Biochemist: The target is the uncharacterized SufE-like protein slr1419 from Synechocystis sp.

Target sequence: MNRLSIIFPNLVMANATLPPNLAKIVERFQRHTDPKKRYEQLLWYGKKLEPMMEEGKIAANKVQGCVSQVYITADLEDGKVMYQGDSDAQLVKGLVALLIQGLNGLTPTEIVELTPDFIEATGLQVSLTPSRANGFYNIFKMMQTKAIAFQLGQSYGEG

Starting minibinder: QNMEHLMKRVRRILRKRKTKREVREFAERPAKKLERTLKRVGMFSKKEIREIMREVRKAIRKAERAL

Structure prediction before any mutation:
């Protein structure tokens, strides 16, 4: 039962093409038009991010195109992608945590088929510097790249 | 990293095919579907898609040689 469709029909209609957890996150950011409040909400996500094990902080897991150091790992659990991530910058930890919360538990196909429209729907591009906004996009791109490999493996495994 | 996992799965499945032609055709279908998806989604540039598909097909060729 989706309570968001009852309370905010127009907003939920715009987010109805998104996976449920990601849609809830986008909706939460859309509730606040004030860029300062959106920035504070992002920092809140970062505080909840669990520390990543040092074994995962290798070059293969490092996000390219980010000023900060960002690491993303991915595993496949019962056909669903489970990400972990970390960063040396508090704001970037928020971006990582946001994406992990929105994408964890999705199938590789669901992740690969996501467009970047949800990023703009958060409104965070107004709260972030251009460098940080580009970093957000690059973190998502890397998460999709890891999902591509899983999707292909599933396609061949079903034959 | 994840390309190594892909290679292992491709090799396992390709062992069940009987001819080099069948092997190549089976391996190419998911790759073509992926390429169409990446073009439709709009997350990757034309250059990035070419690079992704080059790595995918390289992994497929390497798996084929192991047969």
């Amino acid at each position: 039962m989706n309570r968001l469709s009852i309370i905010f029909p127009n907003l939920v209609m715009a987010n109805a093409t998104l996976p449920p957890n990601l849609a809830k996150i986008v909706e939460r950011f859309q509730r606040h038009t004030d860029p300062k409040k959106r920035y504070e909400q992002l920092l809140w996500y970062g505080k909840k991010l669990e520390p990543m094990m040092e074994e995962g902080k290798i070059a293969a897991n490092k996000v390219q195109g980010c000023v900060s150091q960002v690491y993303i790992t991915a595993d496949l659990e019962d056909g669903k992608v489970m990400y972990q991530g970390d960063s040396d910058a508090q704001l970037v930890k928020g971006l990582v945590a946001l994406l992990i919360q929105g994408l964890n538990g999705l199938t590789p196909t669901e992740i690969v088929e996501l467009t970047p429209d949800f990023i703009e729907a958060t409104g965070l591009q107004v709260s972030l510097t251009p460098s940080r906004a580009n970093g957000f996009y690059n973190i998502f791109k890397m998460m999709q790249t890891k999902a591509i490999a899983f999707q292909l493996g599933q396609s061949y495994g079903e034959g | 990293q994840n390309m190594e996992h892909l290679m292992k799965r491709v090799r396992r499945i390709l062992r069940k095919r009987k001819t080099k032609r069948e092997v190549r055709e089976f391996a190419e279908r998911p790759a073509k579907k992926l390429e169409r998806t990446l073009k439709r989604v709009g997350m990757f540039s034309k250059k990035e898609i070419r690079e992704i598909m080059r790595e995918v097909r390289k992994a497929i060729r390497k798996a084929e040689r192991a047969l």

The structures and binding outcomes here are predictions, with no experimental measurements behind them.

Suppose we swap binder Met43 to Leu. Is that an upgrade?

Structural biologist: No, a predicted downgrade. From its loop, Met43 nestles against target Pro116, Tyr137, Phe140, Lys141 and Gln144, and its backbone hydrogen-bonds to Tyr137. The leucine variant cannot be placed reliably, so the cause is unclear. Methionine stays.

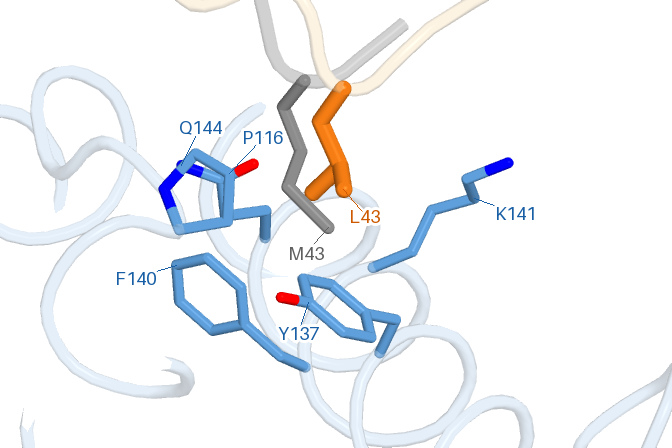
Binder Met43 (gray) to Leu (orange) is shown with target Pro116, Tyr137, Phe140, Lys141 and Gln144 (blue). The close-ups each come from a single predicted structure, whose polar contacts are dashed; a bond that most other predictions lack is treated as absent in the text.

Biochemist: With Val56 to Tyr in the binder's third helix, would binding suffer?

Structural biologist: No, it is expected to hold steady. Tyrosine keeps valine's contact with target Leu152 and adds a hydrogen bond to target Tyr156. However, the binder's second helix loses some packing, which may offset the gains. Valine stays.

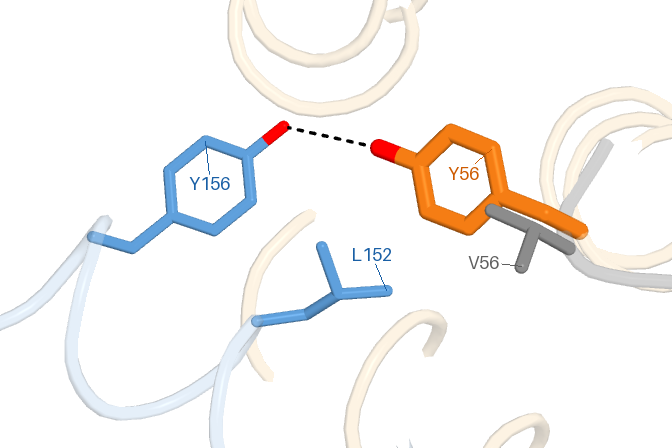
Binder Val56 to Tyr is shown with target Leu152 and Tyr156.

Biochemist: What does Thr37 to Tyr, in the binder's second helix, do to complex formation?

Structural biologist: It is predicted to be strongly disfavoured. Threonine only grazes target Val112 and Glu113, and tyrosine leaves no trustworthy binding arrangement. The ring may be too bulky, though the contacts cannot establish that. Threonine stays.

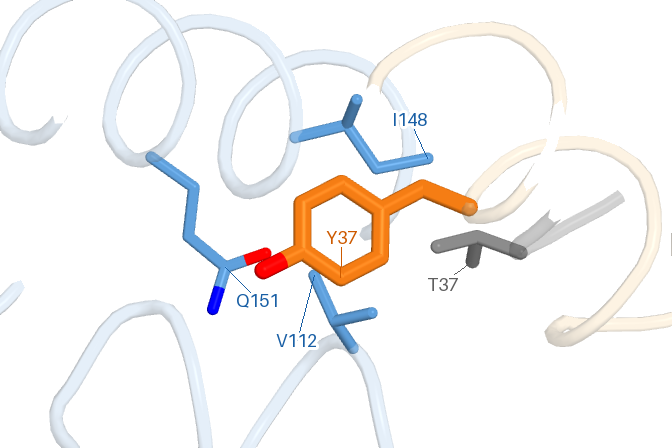
Binder Thr37 to Tyr is shown with target Val112, Ile148 and Gln151, the old binder overlaid on the new pose.

Biochemist: How does Asn2 to Phe, in the binder's first helix, alter recognition?

Structural biologist: Predicted recognition improves. Asparagine has no stable partner, whereas phenylalanine lies against target Lys141, Met142 and Thr145, plausibly burying nonpolar surface. The binder also shifts, losing some second-helix contacts while its Arg9, Ile13 and Thr37 meet target Ala149, Leu152 and Ile148, respectively. This becomes the parent sequence for further swaps.

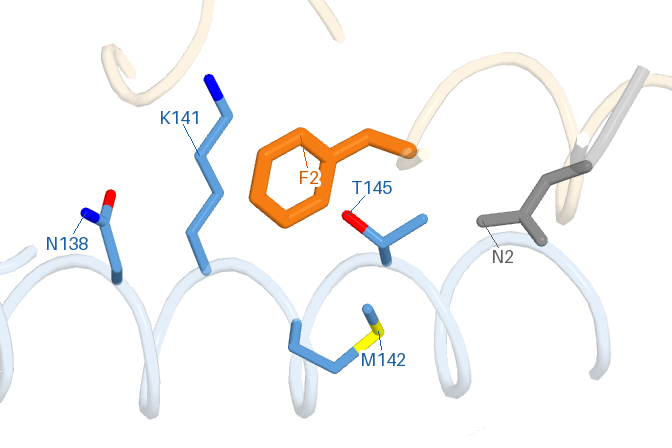
Binder Asn2 to Phe is shown with target Lys141, Met142 and Thr145, the old binder overlaid on the new pose.

Biochemist: Does a variant with Phe2 back to Asn, plus Arg17 to Leu in a binder loop, hold on more tightly?

Structural biologist: Seemingly yes, with a far tighter predicted grip. Asn2 keeps only target Thr145 of the ring's partners, but Leu17 rests on target Tyr156, which arginine hardly reaches. Since Leu17 is now the only difference from the start, it earns the credit, probably because a nonpolar side chain suits that aromatic ring. This is the new parent sequence.

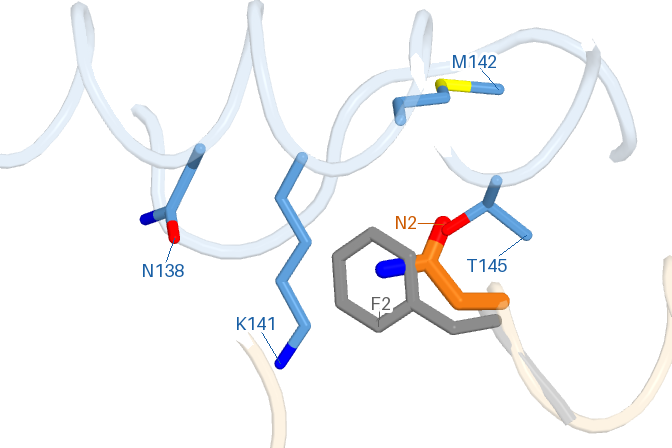
Binder Phe2 to Asn is shown with target Asn138, Lys141, Met142 and Thr145.

Biochemist: Is it true that Arg9 to Gln with Ile13 to Val, both in the binder's first helix, leaves binding unaffected?

Structural biologist: Yes, essentially, as modelled. Glutamine loses arginine's salt bridge to target Glu158 but preserves the hydrogen bond to the backbone of target Ala149. The shorter valine keeps target Tyr156 and loses Leu152. Neither swap is kept.

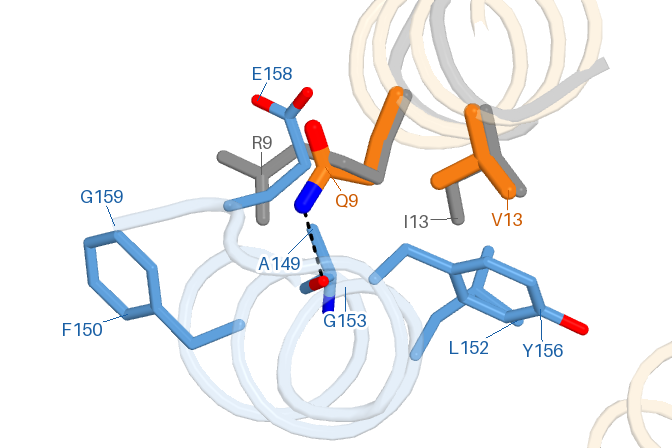
Binder Arg9 to Gln and Ile13 to Val are shown with target Ala149, Leu152, Tyr156 and Glu158.

Biochemist: Suppose we pair Arg9 to Gln with Leu6 to Ile in the same helix. An upgrade?

Structural biologist: No, more of a wash in the predictions. Leu6 touches target Thr145, Ile148 and Ala149, while isoleucine, branching nearer the backbone, reaches only Thr145. Gln9 loses the salt bridge but adds contact with target Leu152 and Gly153, perhaps compensating. The parent sequence stands.

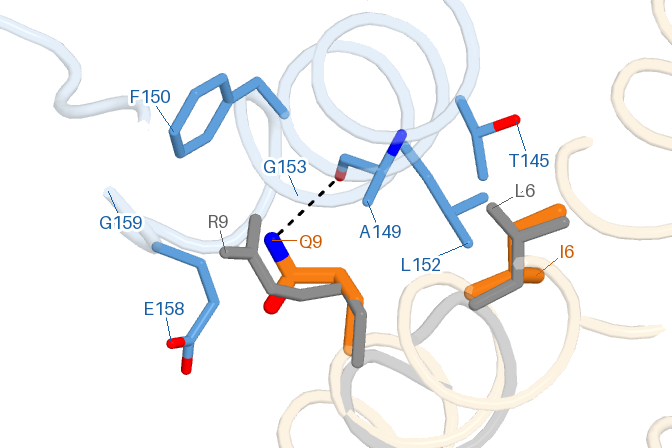
Binder Arg9 to Gln and Leu6 to Ile are shown with target Thr145, Ala149, Leu152 and Gly153.

Biochemist: Would binding suffer with Leu6 to Ile and, at the binder's tip, Gln1 to Asn?

Structural biologist: No, computed binding holds steady. Either amide at the tip merely brushes target Gln64. Ile6 again gives up target Ile148 and Ala149, suggesting some tolerance for lighter packing there. Neither swap carries forward.

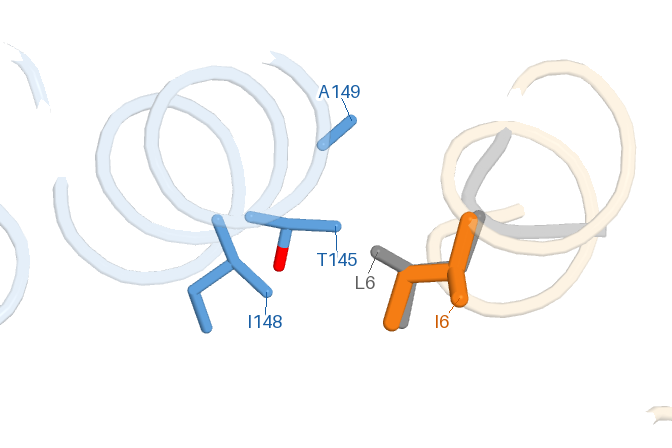
Binder Leu6 to Ile is shown with target Thr145, Ile148 and Ala149.

Biochemist: What is the forecast for Arg9 to Gln with Arg40 to Lys, in the binder's second helix?

Structural biologist: Complex formation is predicted to be unaffected. Lysine loses arginine's salt bridge to target Glu113 and hydrogen bond to the backbone of target Val112, while Gln9 forfeits the bridge to target Glu158. New hydrogen bonds from binder Gln1 may compensate, or those charge pairs may contribute little. The parent sequence is unchanged.

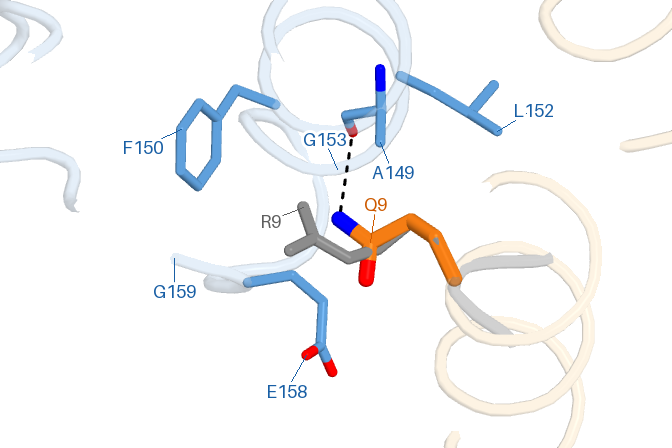
Binder Arg9 to Gln is shown with target Ala149 and Glu158.

Biochemist: How do His5 to Ile and Arg9 to Gln, in the binder's first helix, alter recognition?

Structural biologist: Modelled recognition improves slightly. Isoleucine keeps histidine's contacts with target Thr145 and Lys146 and adds Met142, a suitably nonpolar partner. Gln9 retains the bond to target Ala149 without the salt bridge. The extra packing may explain the gain, but neither swap appears alone. Both enter the parent sequence.

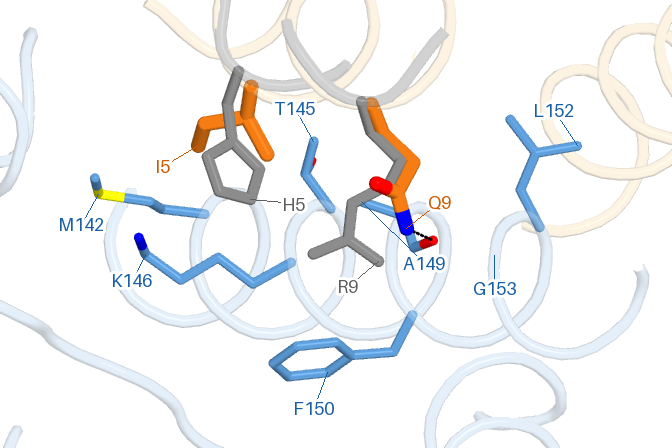
Binder His5 to Ile and Arg9 to Gln are shown with target Met142, Thr145, Lys146 and Ala149.

Biochemist: Does the variant with Gln9 to Met and Arg40 to Lys hold on more tightly?

Structural biologist: Seemingly not; its predicted grip stays similar. Methionine still touches target Ala149, trading the hydrogen bond for contact with target Gly153 and Glu158. Binder Arg40 now only skims the target, so lysine's lack of a partner probably costs little. Neither is kept.

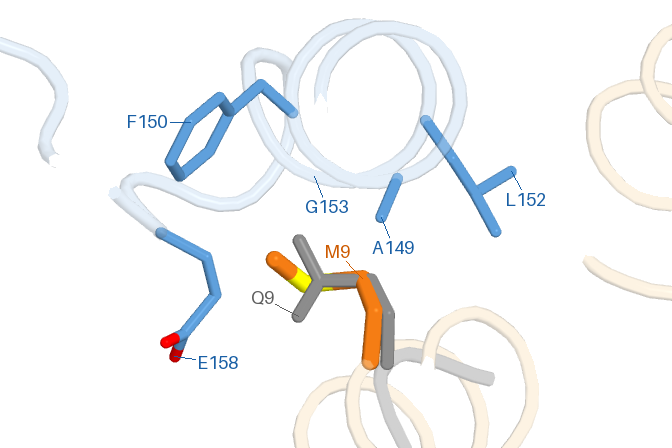
Binder Gln9 to Met is shown with target Ala149, Gly153 and Glu158.

Biochemist: Is binding unaffected by Phe26 to Met, in the binder's second helix, together with Met43 to Tyr?

Structural biologist: Yes, predicted binding is about the same. Met26 keeps target Tyr156 but loses Leu152. Tyr43 leaves target Pro116, Tyr137 and Phe140, stays on Lys141 and hydrogen-bonds to Thr145, so polar contacts may replace lost packing. The parent sequence stands.

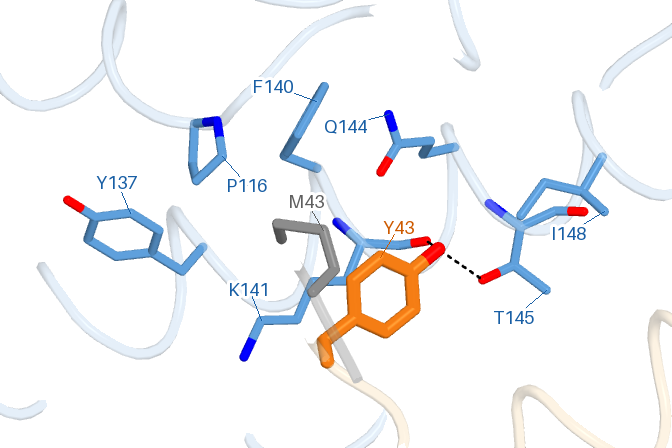
Binder Met43 to Tyr is shown with target Pro116, Tyr137, Phe140, Lys141 and Thr145.

Biochemist: Would binder Gln1 to Asn with Arg40 to Met be an upgrade?

Structural biologist: No, a predicted wash. The shorter asparagine loses glutamine's hydrogen bonds to the backbone of target Ala59 and Ala60. Methionine finds no lasting contact where arginine had only faint ones. Both positions look peripheral, and neither swap is kept.

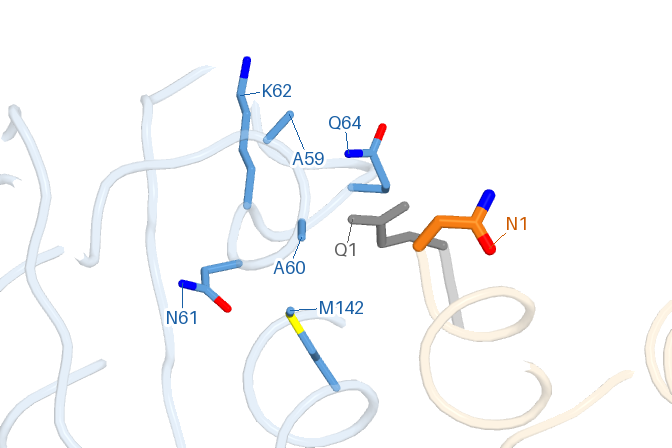
Binder Gln1 to Asn is shown with target Ala59, Ala60, Lys62 and Gln64.

Biochemist: If Met43 to Leu is made in this parent sequence, does binding suffer?

Structural biologist: No, here it is expected to hold steady. Leucine loses target Tyr137 but keeps Pro116, Phe140 and Lys141, including the hydrogen bond from its own backbone to Lys141. The same swap fares worse in the starting design, so perhaps better anchoring elsewhere now cushions it. Methionine stays.

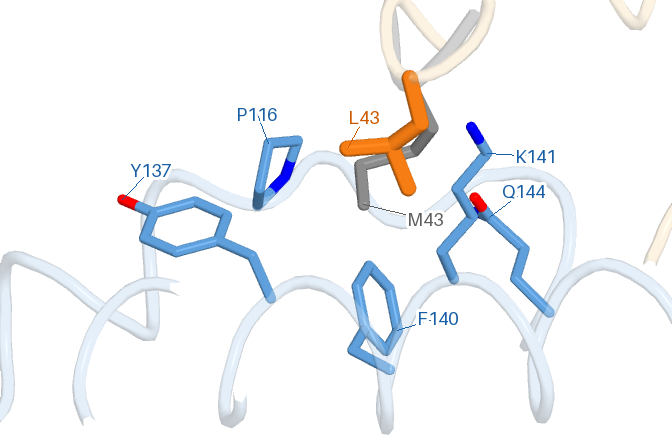
Binder Met43 to Leu is shown with target Pro116, Tyr137, Phe140 and Lys141.

Biochemist: Which design comes out best overall?

Structural biologist: The one carrying His5 to Ile, Arg9 to Gln and Arg17 to Leu. It has a confidently modelled interface and is predicted to bind far better than the start.

Final sequence: QNMEILMKQVRRILRKLKTKREVREFAERPAKKLERTLKRVGMFSKKEIREIMREVRKAIRKAERAL

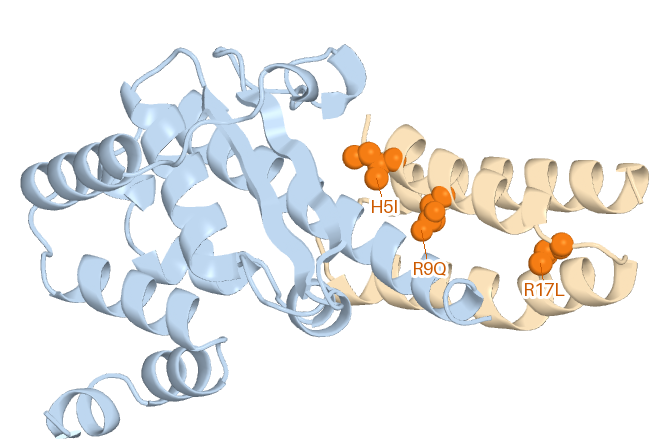
The final complex shows the target in pale blue, the binder in pale orange and the side chains changed from the start as orange spheres.

Biochemist: So what does this target want from a binder?

Structural biologist: The predictions favour nonpolar cover for target Tyr156, most clearly from binder Leu17, alongside Ile13, Phe26 and Pro30. They also favour hydrophobic packing along the target helix from Met142 to Ala149, supplied by binder Ile5 and Leu6. Phenylalanine at binder position 2 helps too, but is untested alongside Leu17.

Binder Met43 offers a flexible, nonpolar side chain to target Pro116, Tyr137 and Phe140, while binder Phe44 and the acidic Glu48 engage target Lys141. Binder positions 1, 9 and 40 accept varied side chains, and the salt bridges from 9 and 40 appear dispensable.

The predictions argue against tyrosine in place of the binder's small Thr37, which ends up against target Ile148, against returning to arginine at 17, and against leucine at 43 when the rest of the interface is unimproved.